Scientist: The target is the bacterial small ribosomal subunit protein bS6, and the binder is a nanobody, each numbered sequentially along its chain.

Target: MRHYEIVFMVHPDQSGQVPAMIERYRSIIEGAAGRIHRLEDWGRRQLAYPIAKLHKAHYVLMNIECDQATLEELESGFRFNDAVLRSLTIRRDEAVTEPSALARSGSDAEADRAPADEGSVEAAGAEPGSEAEAEA

Starting nanobody: EVQLVESGGGLVQPGGSLRLSCVGSGRNFINYLAGWYRQAPGQEPEFLARINLLGRTTYADSVKGRFTISRDLAKSTVYLQMDYLKPEDTAVYYCNAYDNDDGSWAWGQGTQVTVSS

Structure prediction before any mutation:
Amino acid sequence: MRHYEIVFMVHPDQSGQVPAMIERYRSIIEGAAGRIHRLEDWGRRQLAYPIAKLHKAHYVLMNIECDQATLEELESGFRFNDAVLRSLTIRRDEAVTEPSALARSGSDAEADRAPADEGSVEAAGAEPGSEAEAEA
Amino acid sequence: EVQLVESGGGLVQPGGSLRLSCVGSGRNFINYLAGWYRQAPGQEPEFLARINLLGRTTYADSVKGRFTISRDLAKSTVYLQMDYLKPEDTAVYYCNAYDNDDGSWAWGQGTQVTVSS
């Protein structure tokens, strides 16, 4: 058994198939004595660069533990499924269970960056003794 | 409806050999992932061997070098050749196979293997 990280990208018009695809891959992995340590459905996302003239794709992330026979079965399934635009498999040294950072990759990001507006460059006479401390 | 049937189990002396067979019905779904497991009484099921759609095999360390999985697609059959059998190999042996049409796994009913003098 080895650890793998897989990202696969589904044609946006086929997003409705993704739940069934996930369950099929889960069935393959777990029925072959493997484990899924992390599975994240990232949904449809804007691509930073068009793929086959598509500007969006549906992303799914999996961190799994399986043998090579099972991995090859999964990868063959990706190749046989016309809805899968691309896949990437990376071997990992250990299970990855912590949630991923949803990285901004040329898609519209949820801009939830709290404004860190206390740039605090205004140390100008800011009263240190007051309860309002100037933050840098 | 997919069915798997194991056969070839029985009583064998230590050091002996057995060949188990697992026959799939209907569509030759044994063309995909197929494997062998065993379960002794009071134990969790133990993975033994797997073969994938490309013919790659994987073995548990406990049986590597003694057991060989193979298949014959024309007969819709998966085999487990078991050599140098030990009393510790006594268990019910099960096959399973992934049904690519249904997206599910099929299991056989099991065949008993008993290794004793």

How does it sit?

Colleague: Across two target helices. CDR3 meets the one carrying Arg24, Ser27 and Ile28, while CDR1 and CDR2 meet the one carrying Ala69, Glu72 and Glu73. CDR2 also reaches the target's Asp67, in the adjoining loop. All structures and outcomes here are computed predictions, untested by experiment.

Scientist: What does N52L/D101P do? In CDR2, Asn52 hydrogen-bonds to the target's Glu72 and Ala69 backbone; in CDR3, Asp101 only grazes target Arg24.

Colleague: It is predicted to be very harmful, and no reliable pose emerges. Leucine cannot make those side-chain hydrogen bonds, and proline restricts the loop, so either could be responsible.

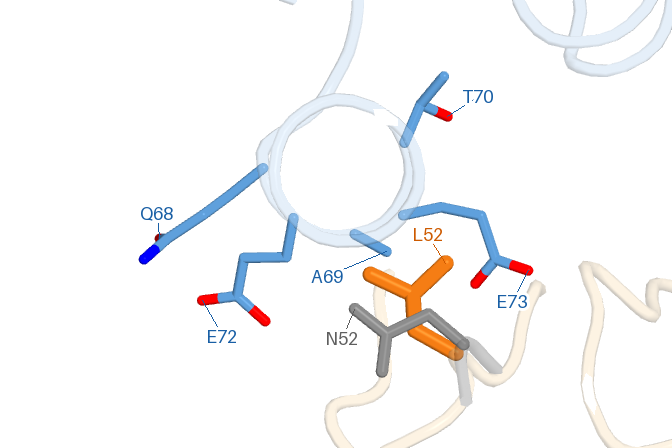
N52L overlaid on the earlier pose near Ala69 and Glu72, with the old side chain gray, the new one orange and target residues blue. Here and below, any dashes link polar atoms that lie close in one sampled model; only those that persist from model to model count as bonds in the text.

Scientist: And Y98R? That CDR3 tyrosine hydrogen-bonds to the target's Arg24 and rests against Ile28.

Colleague: This is a far poorer predicted binder, with no dependable placement. Losing the ring and bringing a positive charge near Arg24 may both cost something in this background.

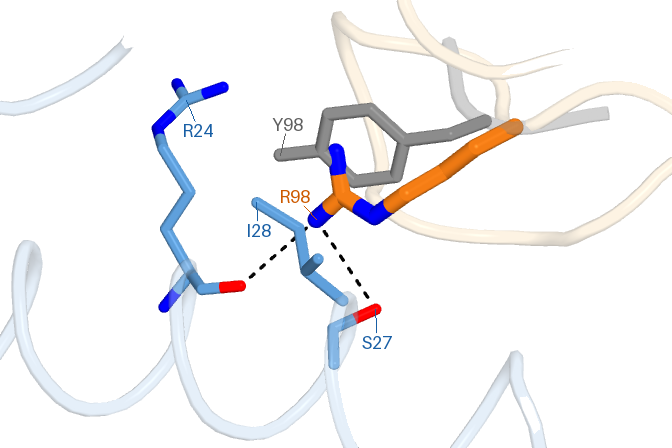
Y98R beside the target's Arg24, Ser27 and Ile28.

Scientist: What about L33Y/R50L? CDR1's Leu33 lies against target Thr70 and Glu73. CDR2's Arg50 forms a salt bridge with target Asp67 and a hydrogen bond to the Ala32 backbone.

Colleague: The pair is predicted to be strongly deleterious, leaving the pose uncertain. Leucine cannot replace arginine's polar links between the two parts of the site, and tyrosine may be too bulky at 33.

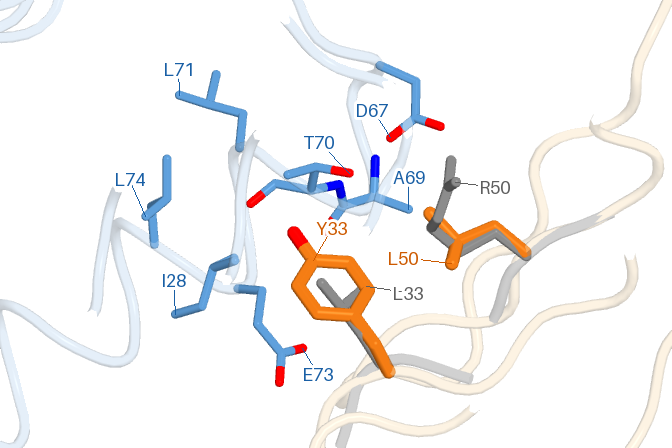
L33Y/R50L overlaid on the earlier pose near the target's Asp67, Thr70 and Glu73.

Scientist: How does L54R/R56S fare? Both CDR2 residues touch the target's Glu72, Arg56 through a salt bridge, and Arg56 also contacts Gln68.

Colleague: It is predicted to be harmful, without a trustworthy pose. Serine may be too short to cover that surface, though the two changes cannot be separated here.

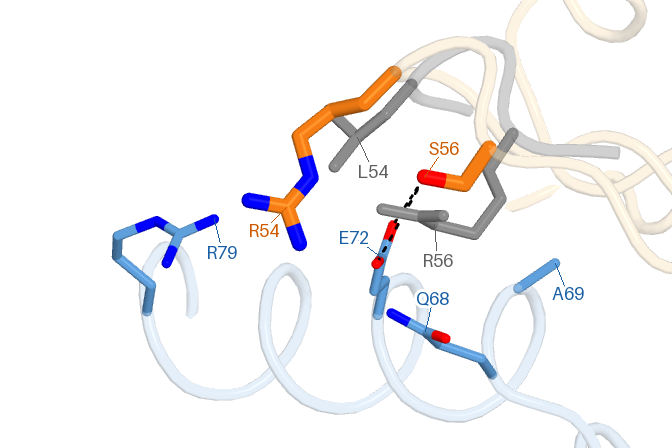
L54R/R56S with the target's Gln68, Glu72 and Arg79.

Scientist: Suppose Y98R is paired with a CDR2 change, as L53S/Y98R? Leu53 touches target Glu73 and Ser76, and its backbone hydrogen-bonds to Glu73. Tyr98 meets Arg24 and Ile28.

Colleague: That is a better predicted binder and becomes the baseline. Ser53 keeps the backbone bond and adds a side-chain hydrogen bond to Glu73. Arg98 still contacts Ile28 but loses the bond to Arg24, while the binder's Arg50 gains one to target Thr70. Since Y98R alone fares badly, serine makes the difference in this background, probably because a hydroxyl suits the glutamate.

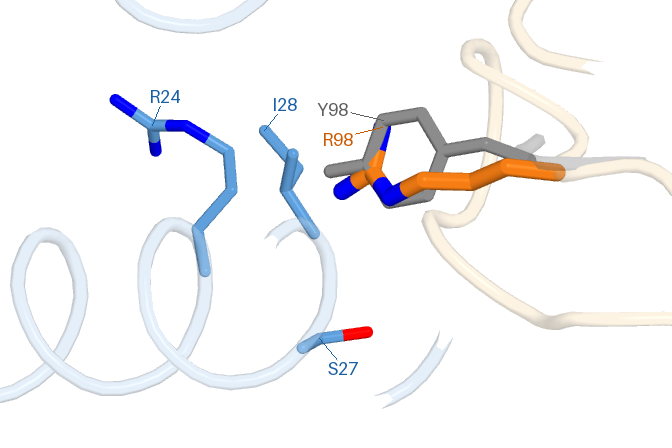
Y98R near the target's Arg24, Ser27 and Ile28.

Scientist: Then what of S53F, replacing the serine that bonds twice to target Glu73?

Colleague: A much poorer predicted binder results, and it cannot be placed with confidence. Phenylalanine has no hydroxyl to offer, and its ring may crowd the helix.

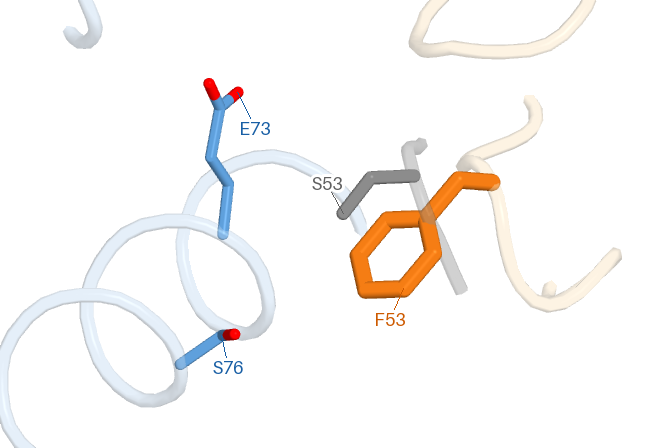
S53F beside the target's Glu73 and Ser76.

Scientist: And W105S? This CDR3 tryptophan hydrogen-bonds to target Ser27 and covers Ile28, Gly31 and Ala32.

Colleague: The change is predicted to be severely harmful, with no convincing pose. Small residues such as glycine and alanine leave a shallow surface that a broad ring can cover, and serine presumably leaves it bare.

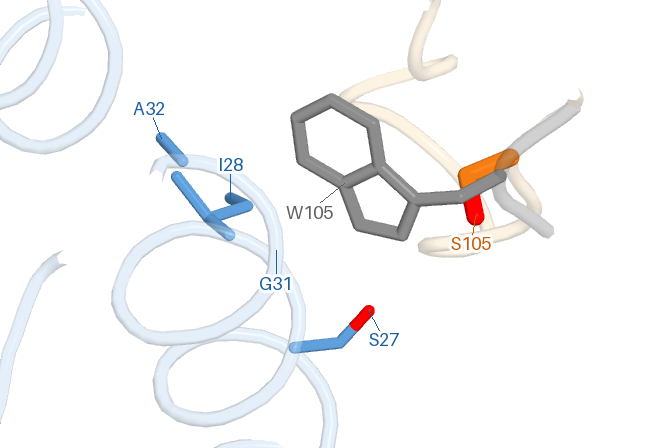
W105S overlaid on the earlier pose by the target's Ser27, Ile28, Gly31 and Ala32.

Scientist: What happens with L54R/T58S? Leu54 now just brushes target Glu72 and Ser76, while Thr58, also in CDR2, sits against Asp67 and Ala69.

Colleague: Together they are predicted to be beneficial, and both enter the baseline. Ser58 hydrogen-bonds to Asp67 and the Ala69 backbone, and the binder's framework Phe47 gains contact with target Met1 and Asp67. Arg54 lands near the target's Arg79, a like charge. Serine's bonds offer the readier explanation, but neither change is isolated.

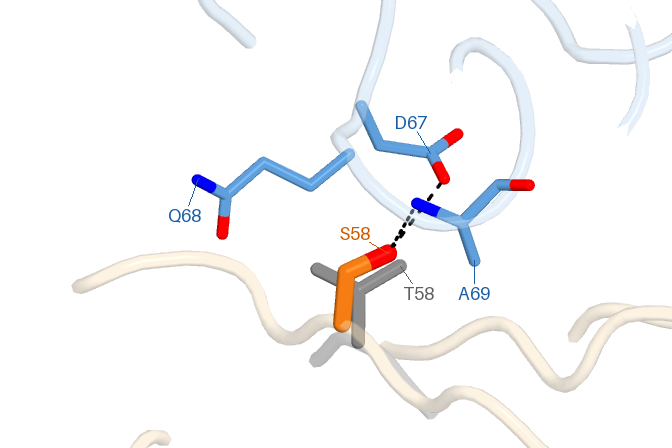
T58S with the target's Asp67, Gln68 and Ala69.

Scientist: Back in CDR3, what about R98K/G103E? Arg98 leans on target Ile28, and Gly103 hardly reaches Ser27.

Colleague: This variant is predicted to be highly deleterious. Lys98 keeps the Ile28 contact and Glu103 forms a salt bridge with target Arg24, but the binder's Leu33 and Arg50 lose their links to Thr70, and Phe47 leaves Asp67. Replacing a flexible glycine may shift the fit, though lysine could contribute. A new salt bridge does not guarantee a gain.

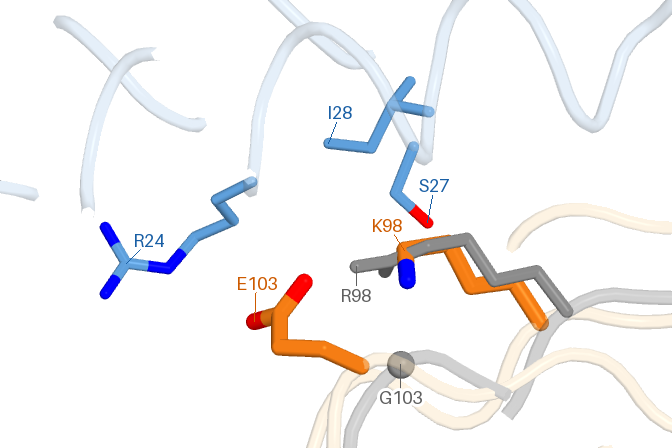
R98K/G103E near the target's Arg24, Ser27 and Ile28.

Scientist: And R98W, where the arginine's only partner is target Ile28?

Colleague: It is predicted to be neutral, so Arg98 stays. Tryptophan spreads over Arg24, Ser27 and Ile28, and the binder's Tyr37 gains a hydrogen bond to the target's Gly31 backbone. The contacts do not explain why these additions bring no benefit.

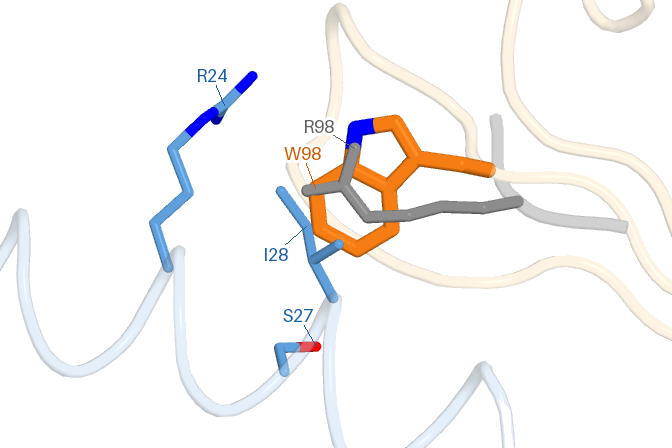
R98W against the target's Arg24, Ser27 and Ile28.

Scientist: How about R56Y/R98F? Arg56 touches target Ala69 and forms a salt bridge with Glu72, while Arg98 rests on Ile28.

Colleague: The combination is predicted to be harmless but no real advance, so the baseline stands. Tyr56 lies against Glu72, and Phe98 against Arg24 and Ile28. The binder's Arg54 takes over the salt bridge to Glu72, which may compensate for losing Arg56.

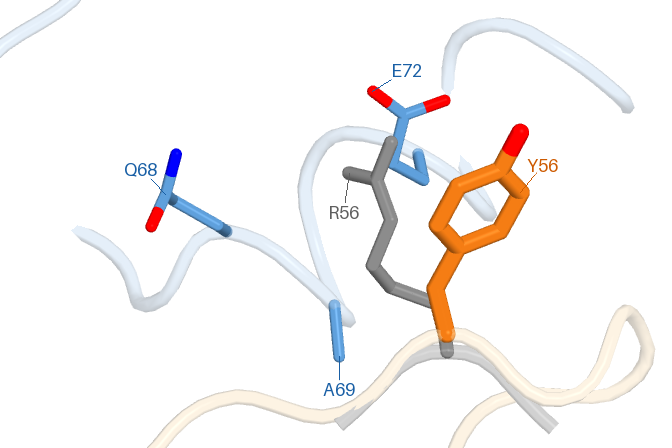
R56Y beside the target's Gln68, Ala69 and Glu72.

Scientist: What does R54K/S58T do? Arg54 is near target Arg79, and Ser58 bonds to Asp67 and the Ala69 backbone.

Colleague: It gives a poorer predicted binder. Lys54 remains near the like charge, and Thr58 keeps the Ala69 bond but lacks the one to Asp67. Threonine's extra methyl may hinder that bond, although the lysine could also matter.

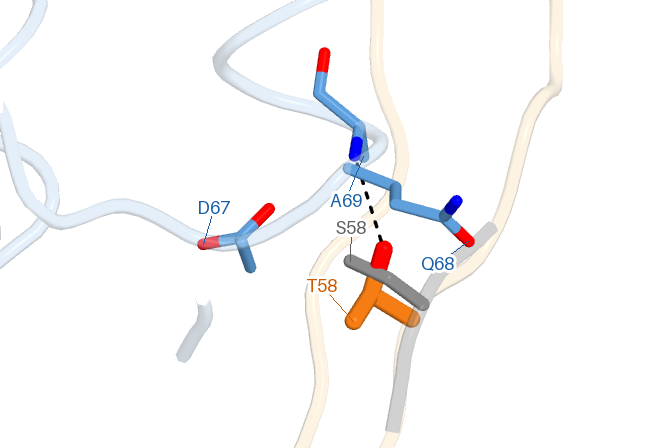
S58T with the target's Asp67, Gln68 and Ala69.

Scientist: And S53R, at the serine whose backbone and side chain both bond to target Glu73?

Colleague: That is predicted to be deleterious. Arginine forms a salt bridge with Glu73, but serine's two hydrogen bonds go. A short, close fit seems to count for more here than opposite charge.

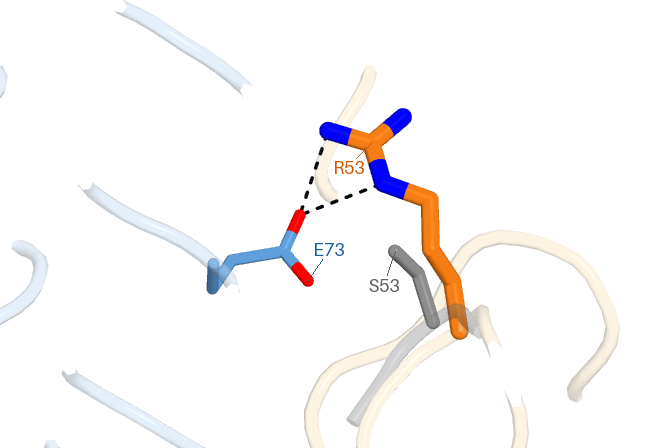
S53R beside the target's Glu73.

Scientist: What about L33Q/R50M? Leu33 contacts target Thr70 and Glu73, and Arg50 makes polar links to Asp67, Thr70 and the Ala32 backbone.

Colleague: The variant is predicted to be very harmful, and its pose is unresolved. Methionine is long but cannot supply arginine's charge or hydrogen bonds, while glutamine makes position 33 polar. Both positions again change together, so their shares are unknown.

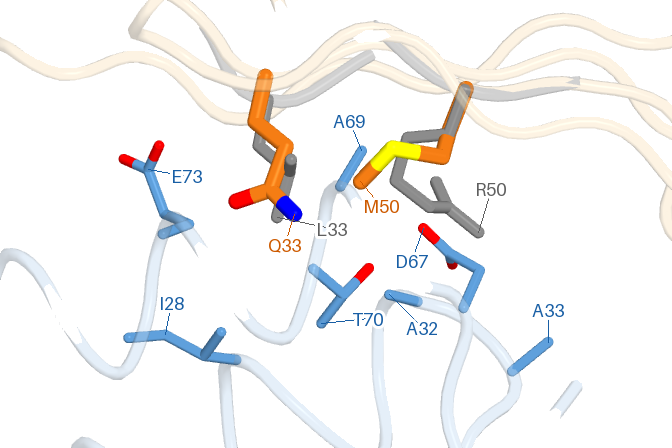
L33Q/R50M overlaid on the earlier pose near the target's Ala32, Asp67, Thr70 and Glu73.

Scientist: And N52D? The asparagine still bonds to the target's Glu72 and Ala69 backbone.

Colleague: It makes a far poorer predicted binder, with no credible pose. Aspartate has nearly the same shape, but it swaps a hydrogen-bond donor for a negative charge beside Glu72 and Glu73, which probably repel it.

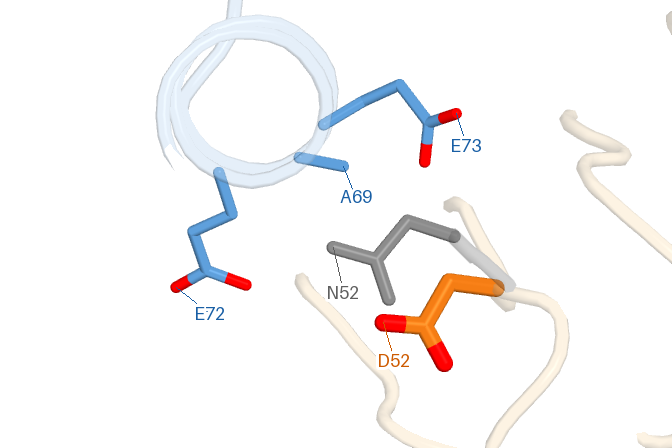
N52D near the target's Ala69, Glu72 and Glu73.

Scientist: How does R56L fare, given that arginine's contact with target Ala69 and salt bridge to Glu72?

Colleague: It is predicted to be helpful and becomes the baseline. Leucine settles against Gln68 and Glu72, probably along their hydrocarbon portions. The binder's Arg54 picks up the Glu72 salt bridge, and Arg50 adds contact with Thr70. With Arg54 supplying the charge, position 56 seems free to provide compact packing.

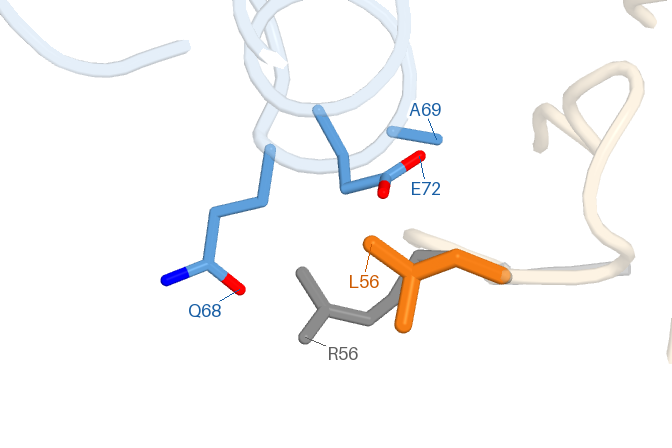
R56L against the target's Gln68, Ala69 and Glu72.

Scientist: Which design comes out best overall?

Colleague: The one carrying L53S/L54R/R56L/T58S/Y98R. It is a far better predicted binder than the start, with a confidently modelled interface.

Final nanobody: EVQLVESGGGLVQPGGSLRLSCVGSGRNFINYLAGWYRQAPGQEPEFLARINSRGLTSYADSVKGRFTISRDLAKSTVYLQMDYLKPEDTAVYYCNARDNDDGSWAWGQGTQVTVSS

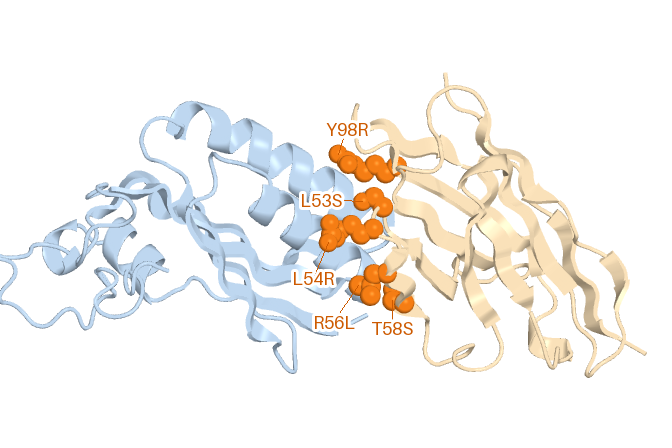
The final complex, with the target pale blue, the binder pale orange and side chains that differ from the start as orange spheres.

Scientist: So what does this target want from a binder?

Colleague: The predictions favor hydrogen-bond donors along its acidic stretch of Asp67, Glu72 and Glu73. On the binder, that means neutral Asn52, small Ser53 and probably Ser58. Arg50 ties Asp67 and Thr70 to Ala32, with Leu33 resting on Glu73, though those two binder positions are only changed together. Arg54 and Leu56 share Glu72, one offering charge and the other packing.

On the other helix, the predictions favor the broad ring of Trp105 over the target's Ile28, Gly31 and Ala32. Binder position 98 accepts arginine or an aromatic ring, depending on the rest of the design.

They disfavor negative charge at binder position 52, bulk at 53, a tiny side chain at 105, and salt bridges gained at the expense of established contacts.